Researcher: The target is the pilus assembly protein HicB from Verrucomicrobiae. What are the two starting sequences?

Modeller: Both are numbered sequentially from the first residue shown.

Target, HicB: MKARTEIEAIASRYLKWVRWSEEDECYVGSIPDLCGDCCHGDDEALVYAKLVSIAEDLVADFLEKGQLPRISARLQVAEPV

Binder, a nanobody: EVQLLESGGGLVQPGGSLRLSCAASGRIKFIISMAWFRQAPGKERELVSEIYFIDNIYYADSVKGRFTISRDNSKNTLYLQMNSLKPEDTAVYYCNARIINGGGIVDYWGQGTLVTVSS

The predicted pose of the binder on its target:
Amino acid sequence: MKARTEIEAIASRYLKWVRWSEEDECYVGSIPDLCGDCCHGDDEALVYAKLVSIAEDLVADFLEKGQLPRISARLQVAEPV
Amino acid sequence: EVQLLESGGGLVQPGGSLRLSCAASGRIKFIISMAWFRQAPGKERELVSEIYFIDNIYYADSVKGRFTISRDNSKNTLYLQMNSLKPEDTAVYYCNARIINGGGIVDYWGQGTLVTVSS
């Protein structure tokens, strides 16, 4: 049981998503604002766990450089006309 | 596996220019970033510039305005245009790629290319 670190808190704000890729016949994980498509596997939940770890590593790296990427990715929502 | 092959190093006078290239080959699926590091004699290796797959670019303060990092459309070849070179830029320059490999982020390194800036 650990308090959430600054890195974990920041990394949690980046959209992460996992999709099935028919072309690759596996799940592909993406973090649009940090790395794009950046991991894959046959276990959807495990791919998401990889994304969480990758996000934390990248946030740590960007913070050291003073260059944290803006959070701009979001789910697209169709609006009524 | 990934192999990185640097080229373009050499001897140049102060104020001169060089262009370094790094060709990446092998099984390249998910590149997070590519970078140039350098190591001067008796010093620790330092990050010079990094370009992320998301196109964010970092430059060390010592090279800002003089060096330009870029990559081609395939994102498998990395360049470093070095202008206004100074003796302090003398070092072995290493190409680095940060790639996802199964269990996490893995660094791949080239063998290095020597840049000497001297009168």

No laboratory measurements stand behind what follows: structures and binding effects alike are computational predictions.

Researcher: The first candidate is N56D/Y58Q, with both mutations in the binder's CDR2 loop. For binding to the target, is it an upgrade or a downgrade?

Modeller: In the starting design, Y58 lies against the target's K65 and Q67, while N56 only grazes F62, Q67 and P69. The prediction is a downgrade, and a large one, so the starting design remains the running best. The variant has no reliably modelled placement, so its new contacts can't be read. Glutamine lacks tyrosine's aromatic ring, which probably costs contact surface, but the pair doesn't show how much N56D contributes.

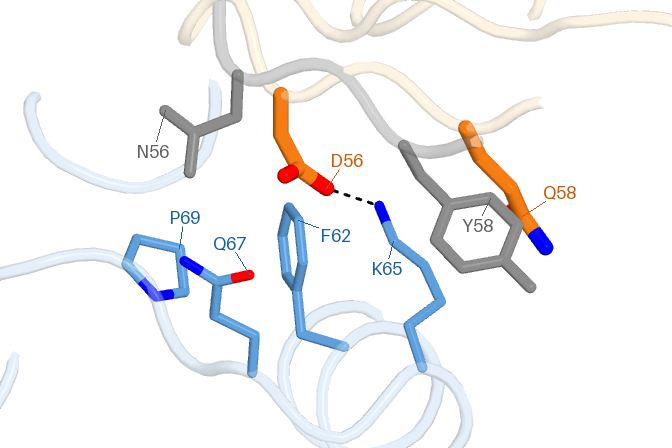
Close-up of Y58Q and N56D near the target's F62, K65, Q67 and P69, with the old side chains gray, the new ones orange and the target's residues blue. The close-ups each come from a single predicted structure, whose polar contacts are dashed; the description keeps to bonds found in a majority of the models.

Researcher: Next is Y52W/Y58K, again in CDR2. Which describes it better: a stronger binder than the running best, or a weaker one?

Modeller: Y52 hydrogen-bonds to the target's D61 and K65 and rests on F62; Y58 covers K65 and Q67. The variant is predicted to be a much weaker binder, and the starting design stays in front. Its pose is too uncertain to assign contacts. One likely problem is that K58 brings a positive charge towards the target's K65, also positive. The effect of Y52W can't be separated out.

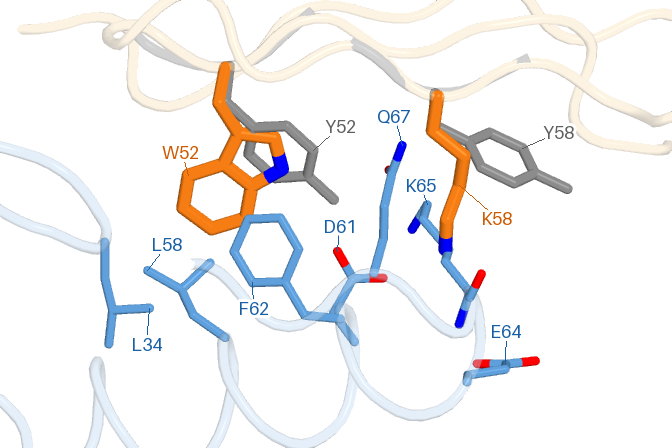
Y52W and Y58K laid onto the earlier design's pose, with the target's L34, L58, D61, F62, E64, K65 and Q67.

Researcher: Now I54M/Y58S. I54 is also in CDR2. Is this variant worth pursuing for binding?

Modeller: I54 sits against the target's D33, L34, C35 and P69, and Y58 keeps its place over K65 and Q67. No, it is predicted to bind far worse, so nothing is carried forward. Again the model doesn't settle on an interface. Serine is small and polar, so it probably can't replace the surface tyrosine offers. Whether methionine also hurts is left open.

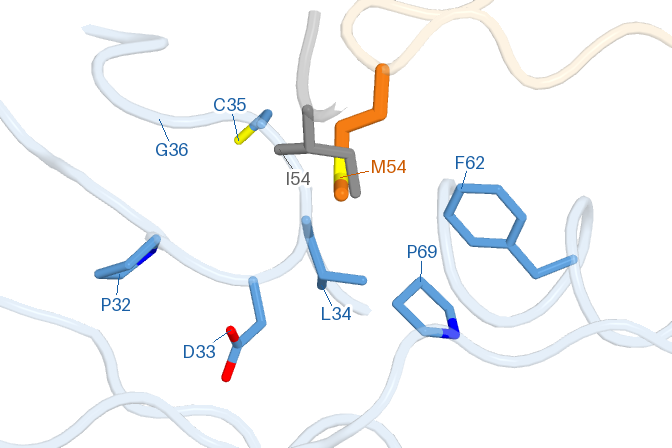
Close-up of I54M with the target's P32, D33, L34, C35, G36, F62 and P69.

Researcher: I54L/R98F leaves Y58 alone and reaches into CDR3, where R98 sits. True or false: it makes the binder a weaker binder of the target?

Modeller: I54 has the same four neighbours as before. R98 forms a salt bridge with the target's D61, though the like-charged K65 is also close. True, by prediction, and the loss is large; the running best is unchanged. No trustworthy new contacts emerge. Phenylalanine removes the positive charge beside acidic D61, a plausible cost. Leucine is so similar to isoleucine that its share is hard to guess.

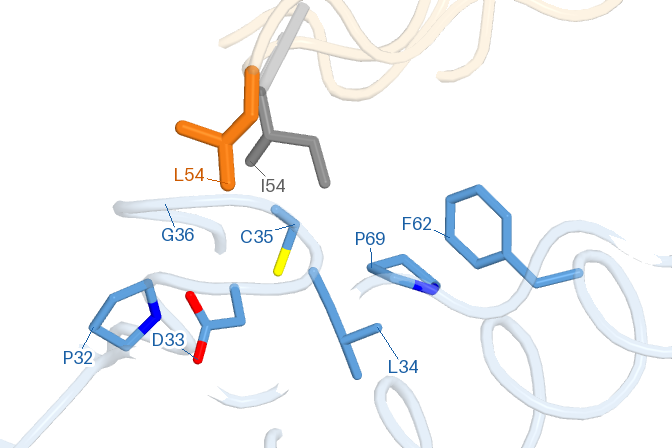
I54L laid onto the earlier design's pose, with the target's P32, D33, L34, C35, G36, F62 and P69.

Researcher: The next candidate, I32Y/Y58N, pairs a CDR1 mutation with one in CDR2. Tighter, looser or same binding?

Modeller: I32 rests on the target's L58, and Y58 on K65 and Q67. The predicted verdict is looser, a plain loss rather than a drastic one, and the starting design still leads. The variant's interface isn't resolved with confidence. Asparagine gives up the aromatic ring at 58, which may explain part of the loss; I32Y isn't tested separately here.

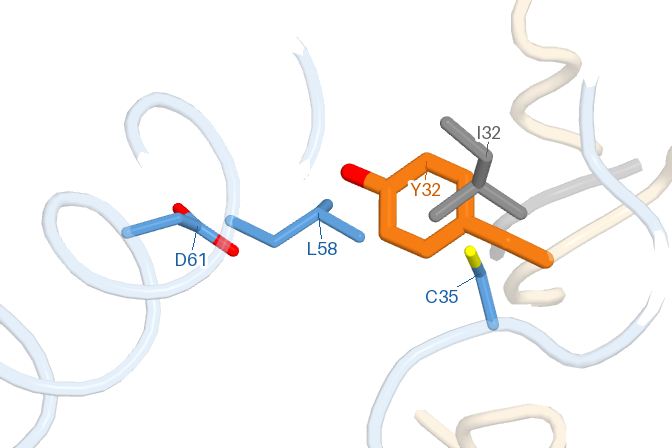
Close-up of I32Y with the target's C35, L58 and D61.

Researcher: K29R/F30Y changes two neighbours in CDR1. Does it improve binding to the target?

Modeller: K29 merely brushes the target's D24, while F30 lies over D37, C38, C39 and H40. Yes, the prediction is plainly better, and both mutations are carried into a new running best. R29 now forms a salt bridge with D24 and rests on H40. Y30 keeps all of F30's contacts and adds hydrogen bonds to H40 and to the backbone of C39. N56 also settles against F62. The added polar contacts are a likely reason for the gain, though the two mutations aren't separated.

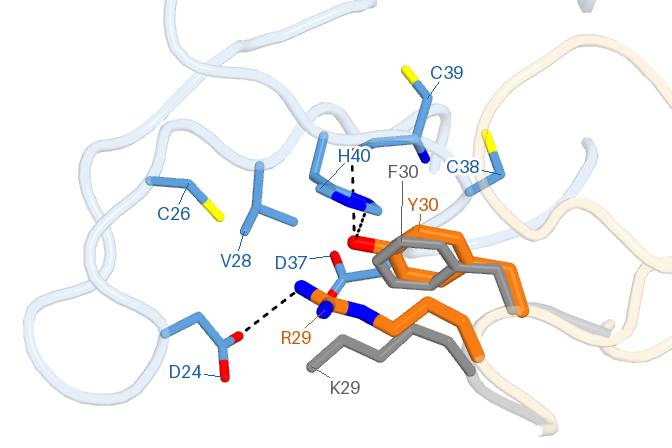
Close-up of F30Y and K29R with the target's D24, C26, V28, D37, C38, C39 and H40.

Researcher: On that new background, Y58D/G102L changes CDR2 and CDR3. Is it an upgrade or a downgrade for binding?

Modeller: Y58 still covers the target's K65 and Q67; G102 has only slight contact with K50. It is a predicted downgrade, again large, and the running best holds. The new arrangement can't be read reliably. An acid at 58 might have attracted K65, but that apparently doesn't make up for the lost aromatic surface. G102L could also contribute.

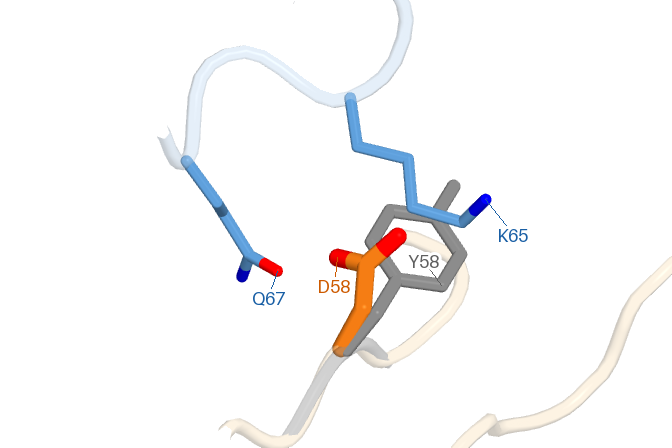
Y58D laid onto the earlier design's pose, with the target's K65 and Q67.

Researcher: Y52L/R98D touches two residues that both engage D61. Is it a stronger binder than the running best, or a weaker one?

Modeller: Y52 hydrogen-bonds to the target's D61 and K65 and leans on F62, and R98 forms a salt bridge with D61. The model expects a much weaker binder, so neither mutation is kept. No dependable interface is available for comparison. Leucine can't make the tyrosine side chain's hydrogen bonds, and D98 would put a negative charge near acidic D61. Either could plausibly hurt.

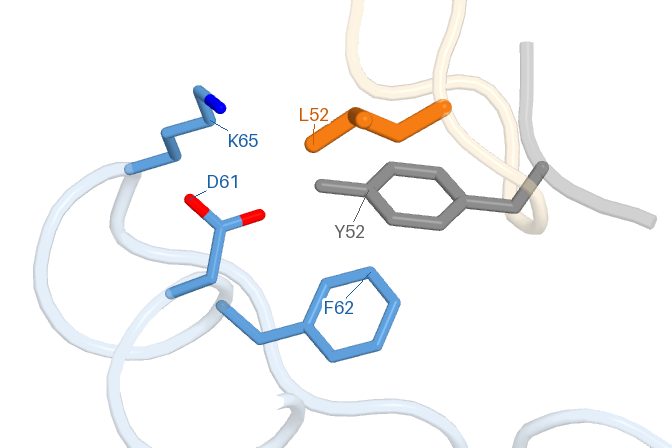
Close-up of Y52L with the target's D61, F62 and K65.

Researcher: What about E50G/I54V, both in CDR2? Is it worth pursuing for binding?

Modeller: E50 forms a salt bridge with the target's K65, despite sitting close to like-charged D61. I54 fills the space beside D33, L34, C35 and P69. No, predicted binding is far worse, and the running best stands. The contacts that replace these are unclear. Glycine has no charge to offer K65, and valine is smaller than isoleucine, so both mutations are reasonable suspects.

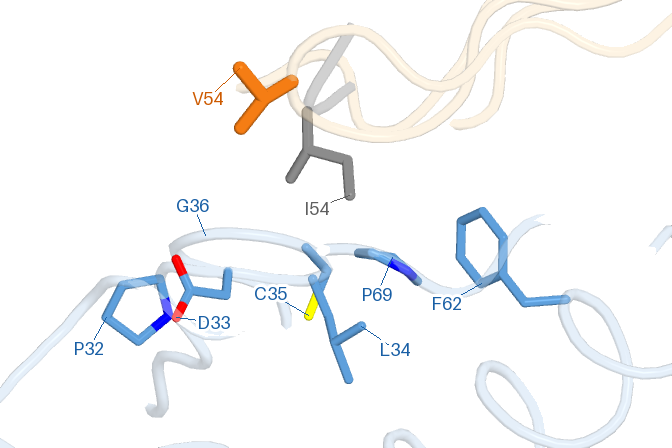
Close-up of I54V with the target's P32, D33, L34, C35, G36, F62 and P69.

Researcher: Y30D/E50Q alters the tyrosine gained earlier, along with E50. True or false: it makes the binder weaker?

Modeller: Y30 covers the target's D37, C38, C39 and H40, with hydrogen bonds to H40 and the C39 backbone. E50 pairs with K65. True, according to the prediction, and by a wide margin; Y30 and E50 both stay. The variant's pose remains unsettled. D30 loses the aromatic ring and brings a negative charge towards D37, while Q50 loses the charge that pairs with K65. Their effects can't be divided.

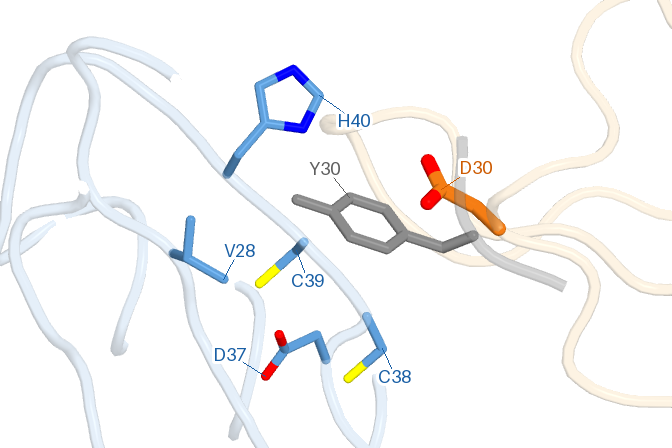
Close-up of Y30D with the target's V28, D37, C38, C39 and H40.

Researcher: F53V/N56E returns to CDR2. Is the verdict tighter, looser or same binding?

Modeller: F53 makes only light contact with the target's C35 and G36, and N56 rests on F62. Tighter, by prediction, and plainly so: both mutations join the running best. V53 now sits against C35, and E56 keeps the contact with F62. Those small changes don't really explain the gain, and the pair doesn't show which mutation matters more.

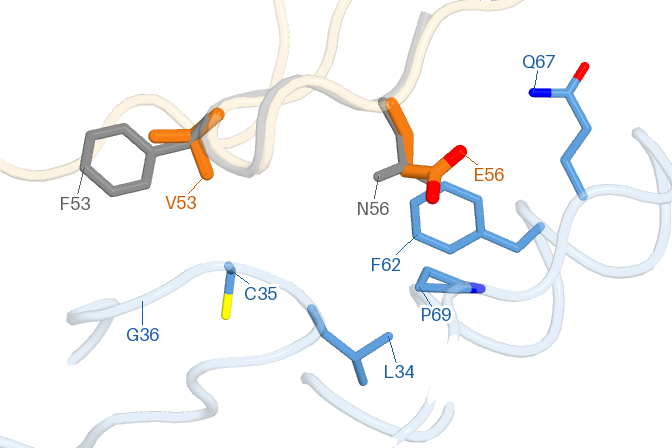
Close-up of N56E and F53V with the target's L34, C35, G36, F62, Q67 and P69.

Researcher: Y58F/R98K/G102D combines one CDR2 mutation with two in CDR3. Does it improve binding to the target?

Modeller: Y58 lies on the target's K65 and Q67, R98 pairs with D61, and G102 just reaches H40 and K50. Yes, it is predicted to bind better, and all three mutations are carried forward. F58 preserves both of Y58's contacts. K98 has no steady contact, so the salt bridge to D61 is gone, and D102 still has only a slight touch. R29 gains a hydrogen bond to H40. The contacts leave the overall gain largely unexplained, but F58 at least keeps an aromatic ring in place.

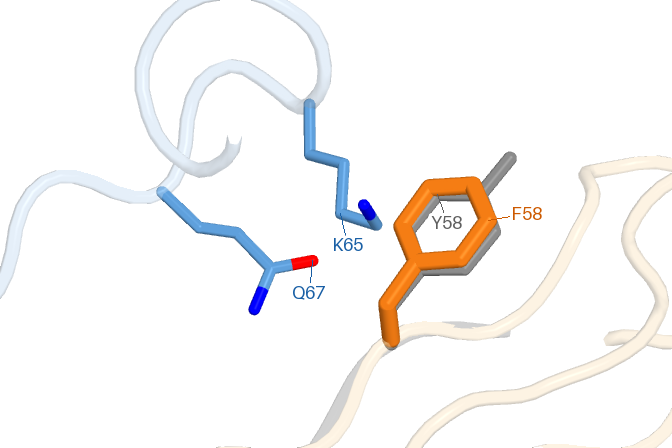
Close-up of Y58F with the target's K65 and Q67.

Researcher: Y30F/F58Y/D107A puts back two earlier residues and adds a CDR3 mutation. Is it an upgrade or a downgrade?

Modeller: Y30 has its hydrogen bonds to the target's H40 and the C39 backbone and lies against D37, C38 and C39. F58 covers K65 and Q67, and D107 has no steady contact. The prediction is a downgrade, a plain one, so the running best keeps Y30, F58 and D107. F30 still covers its patch, H40 included, but can't make the tyrosine side chain's hydrogen bonds, a likely part of the loss. Y58 holds the same contacts as F58, A107 makes none, and R29 loses its hydrogen bond to H40.

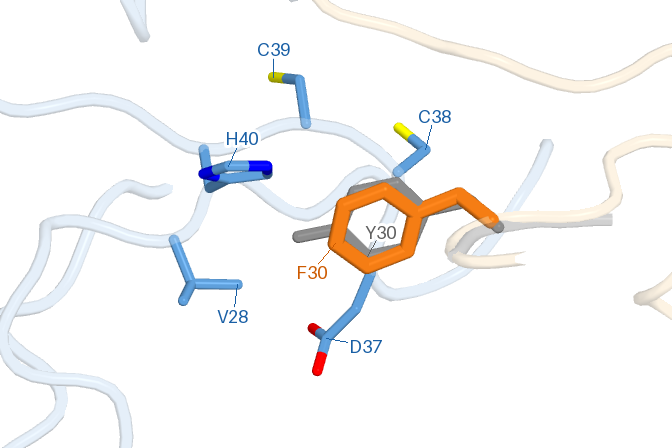
Close-up of Y30F with the target's V28, D37, C38, C39 and H40.

Researcher: R29N/I32M stays within CDR1. Is it a stronger binder than the running best, or a weaker one?

Modeller: R29 forms a salt bridge with the target's D24 and both hydrogen-bonds to and rests on H40; I32 sits on L58. A weaker one, by a plain predicted margin, so both residues stay. N29 has no steady contact, while M32 still meets L58. There are gains elsewhere: Y30 touches H40, D102 forms a salt bridge with K50, and I105 reaches D57. They evidently don't compensate. Losing arginine's positive charge beside D24 is the likeliest cost.

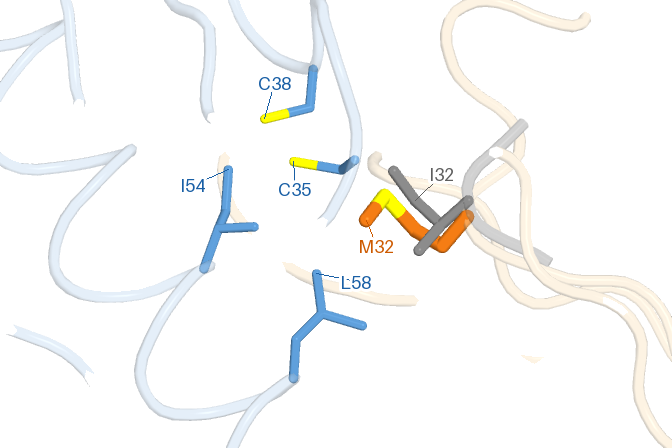
Close-up of I32M with the target's C35, C38, I54 and L58.

Researcher: Is Y52N/I57Y, in CDR2, worth pursuing for binding?

Modeller: Y52 hydrogen-bonds to the target's D61 and K65 and rests on F62. I57 hydrogen-bonds to Q67 through its own backbone. No, it is predicted to bind far worse, and the running best is untouched. The model gives no firm replacement contacts. N52 lacks the aromatic ring that meets F62, a probable loss; the part played by I57Y is unclear.

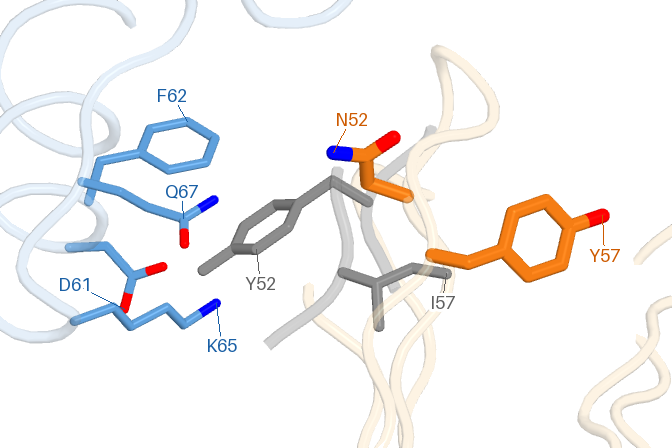
Close-up of Y52N and I57Y with the target's D61, F62, K65 and Q67.

Researcher: And I32W/E50P/N101P, spread over all three loops: true or false, it makes the binder weaker?

Modeller: I32 rests on the target's L58, E50 pairs with K65, and N101 barely reaches H40. True, the predicted loss is large, and none of the three is kept. Their new contacts can't be assigned. P50 removes the negative charge facing K65, and tryptophan is much bulkier than isoleucine; either may contribute, as may N101P.

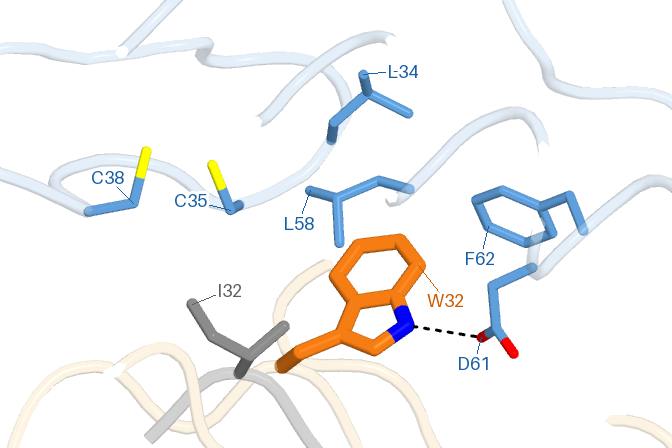
Close-up of I32W with the target's L34, C35, C38, L58, D61 and F62.

Researcher: Which design is best overall?

Modeller: The one carrying K29R/F30Y/F53V/N56E/Y58F/R98K/G102D. It is predicted to bind far better than the starting design, with a confidently modelled interface.

Final binder: EVQLLESGGGLVQPGGSLRLSCAASGRIRYIISMAWFRQAPGKERELVSEIYVIDEIFYADSVKGRFTISRDNSKNTLYLQMNSLKPEDTAVYYCNAKIINDGGIVDYWGQGTLVTVSS

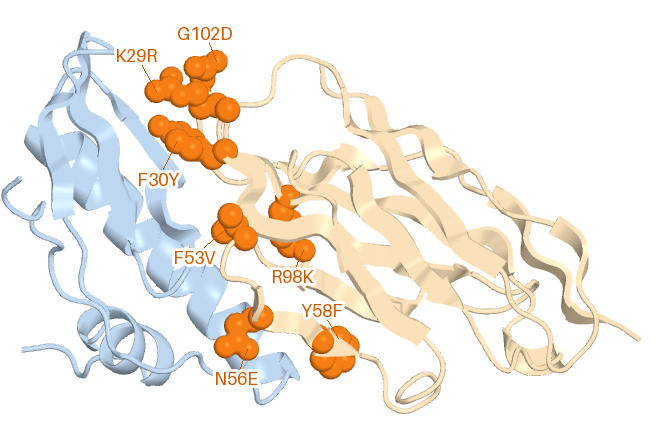
The whole final complex, with the target pale blue, the binder pale orange and the side chains that differ from the start as orange spheres.

Researcher: So what does this target want from a binder?

Modeller: In CDR1, the predictions favor arginine at 29, facing the target's D24 and H40, and tyrosine at 30, which adds hydrogen bonds to its broad contact around C38 and C39. An acid at 30 is best avoided. Isoleucine at 32 suits L58; tyrosine, methionine and tryptophan all appear in weaker candidates, though never alone.

In CDR2, keep an aromatic residue at 58, over K65 and Q67. Every candidate with a non-aromatic residue there fares worse, and phenylalanine appears in the best design. Keep Y52 for D61, K65 and F62, and E50 for its charge pairing with K65. Isoleucine at 54 is the safest choice beside D33, L34, C35 and P69, although its replacements always come with other mutations. Valine at 53 and glutamate at 56 are favored as a pair.

In CDR3, avoid an acid or phenylalanine at 98, near D61. Lysine is accepted there in the best combination even without a steady contact, so the arginine salt bridge doesn't look essential. I100, never varied, rests on C38 and I54 and is sensible to leave alone. Aspartate at 102 is part of the best design, but its own benefit remains unproven.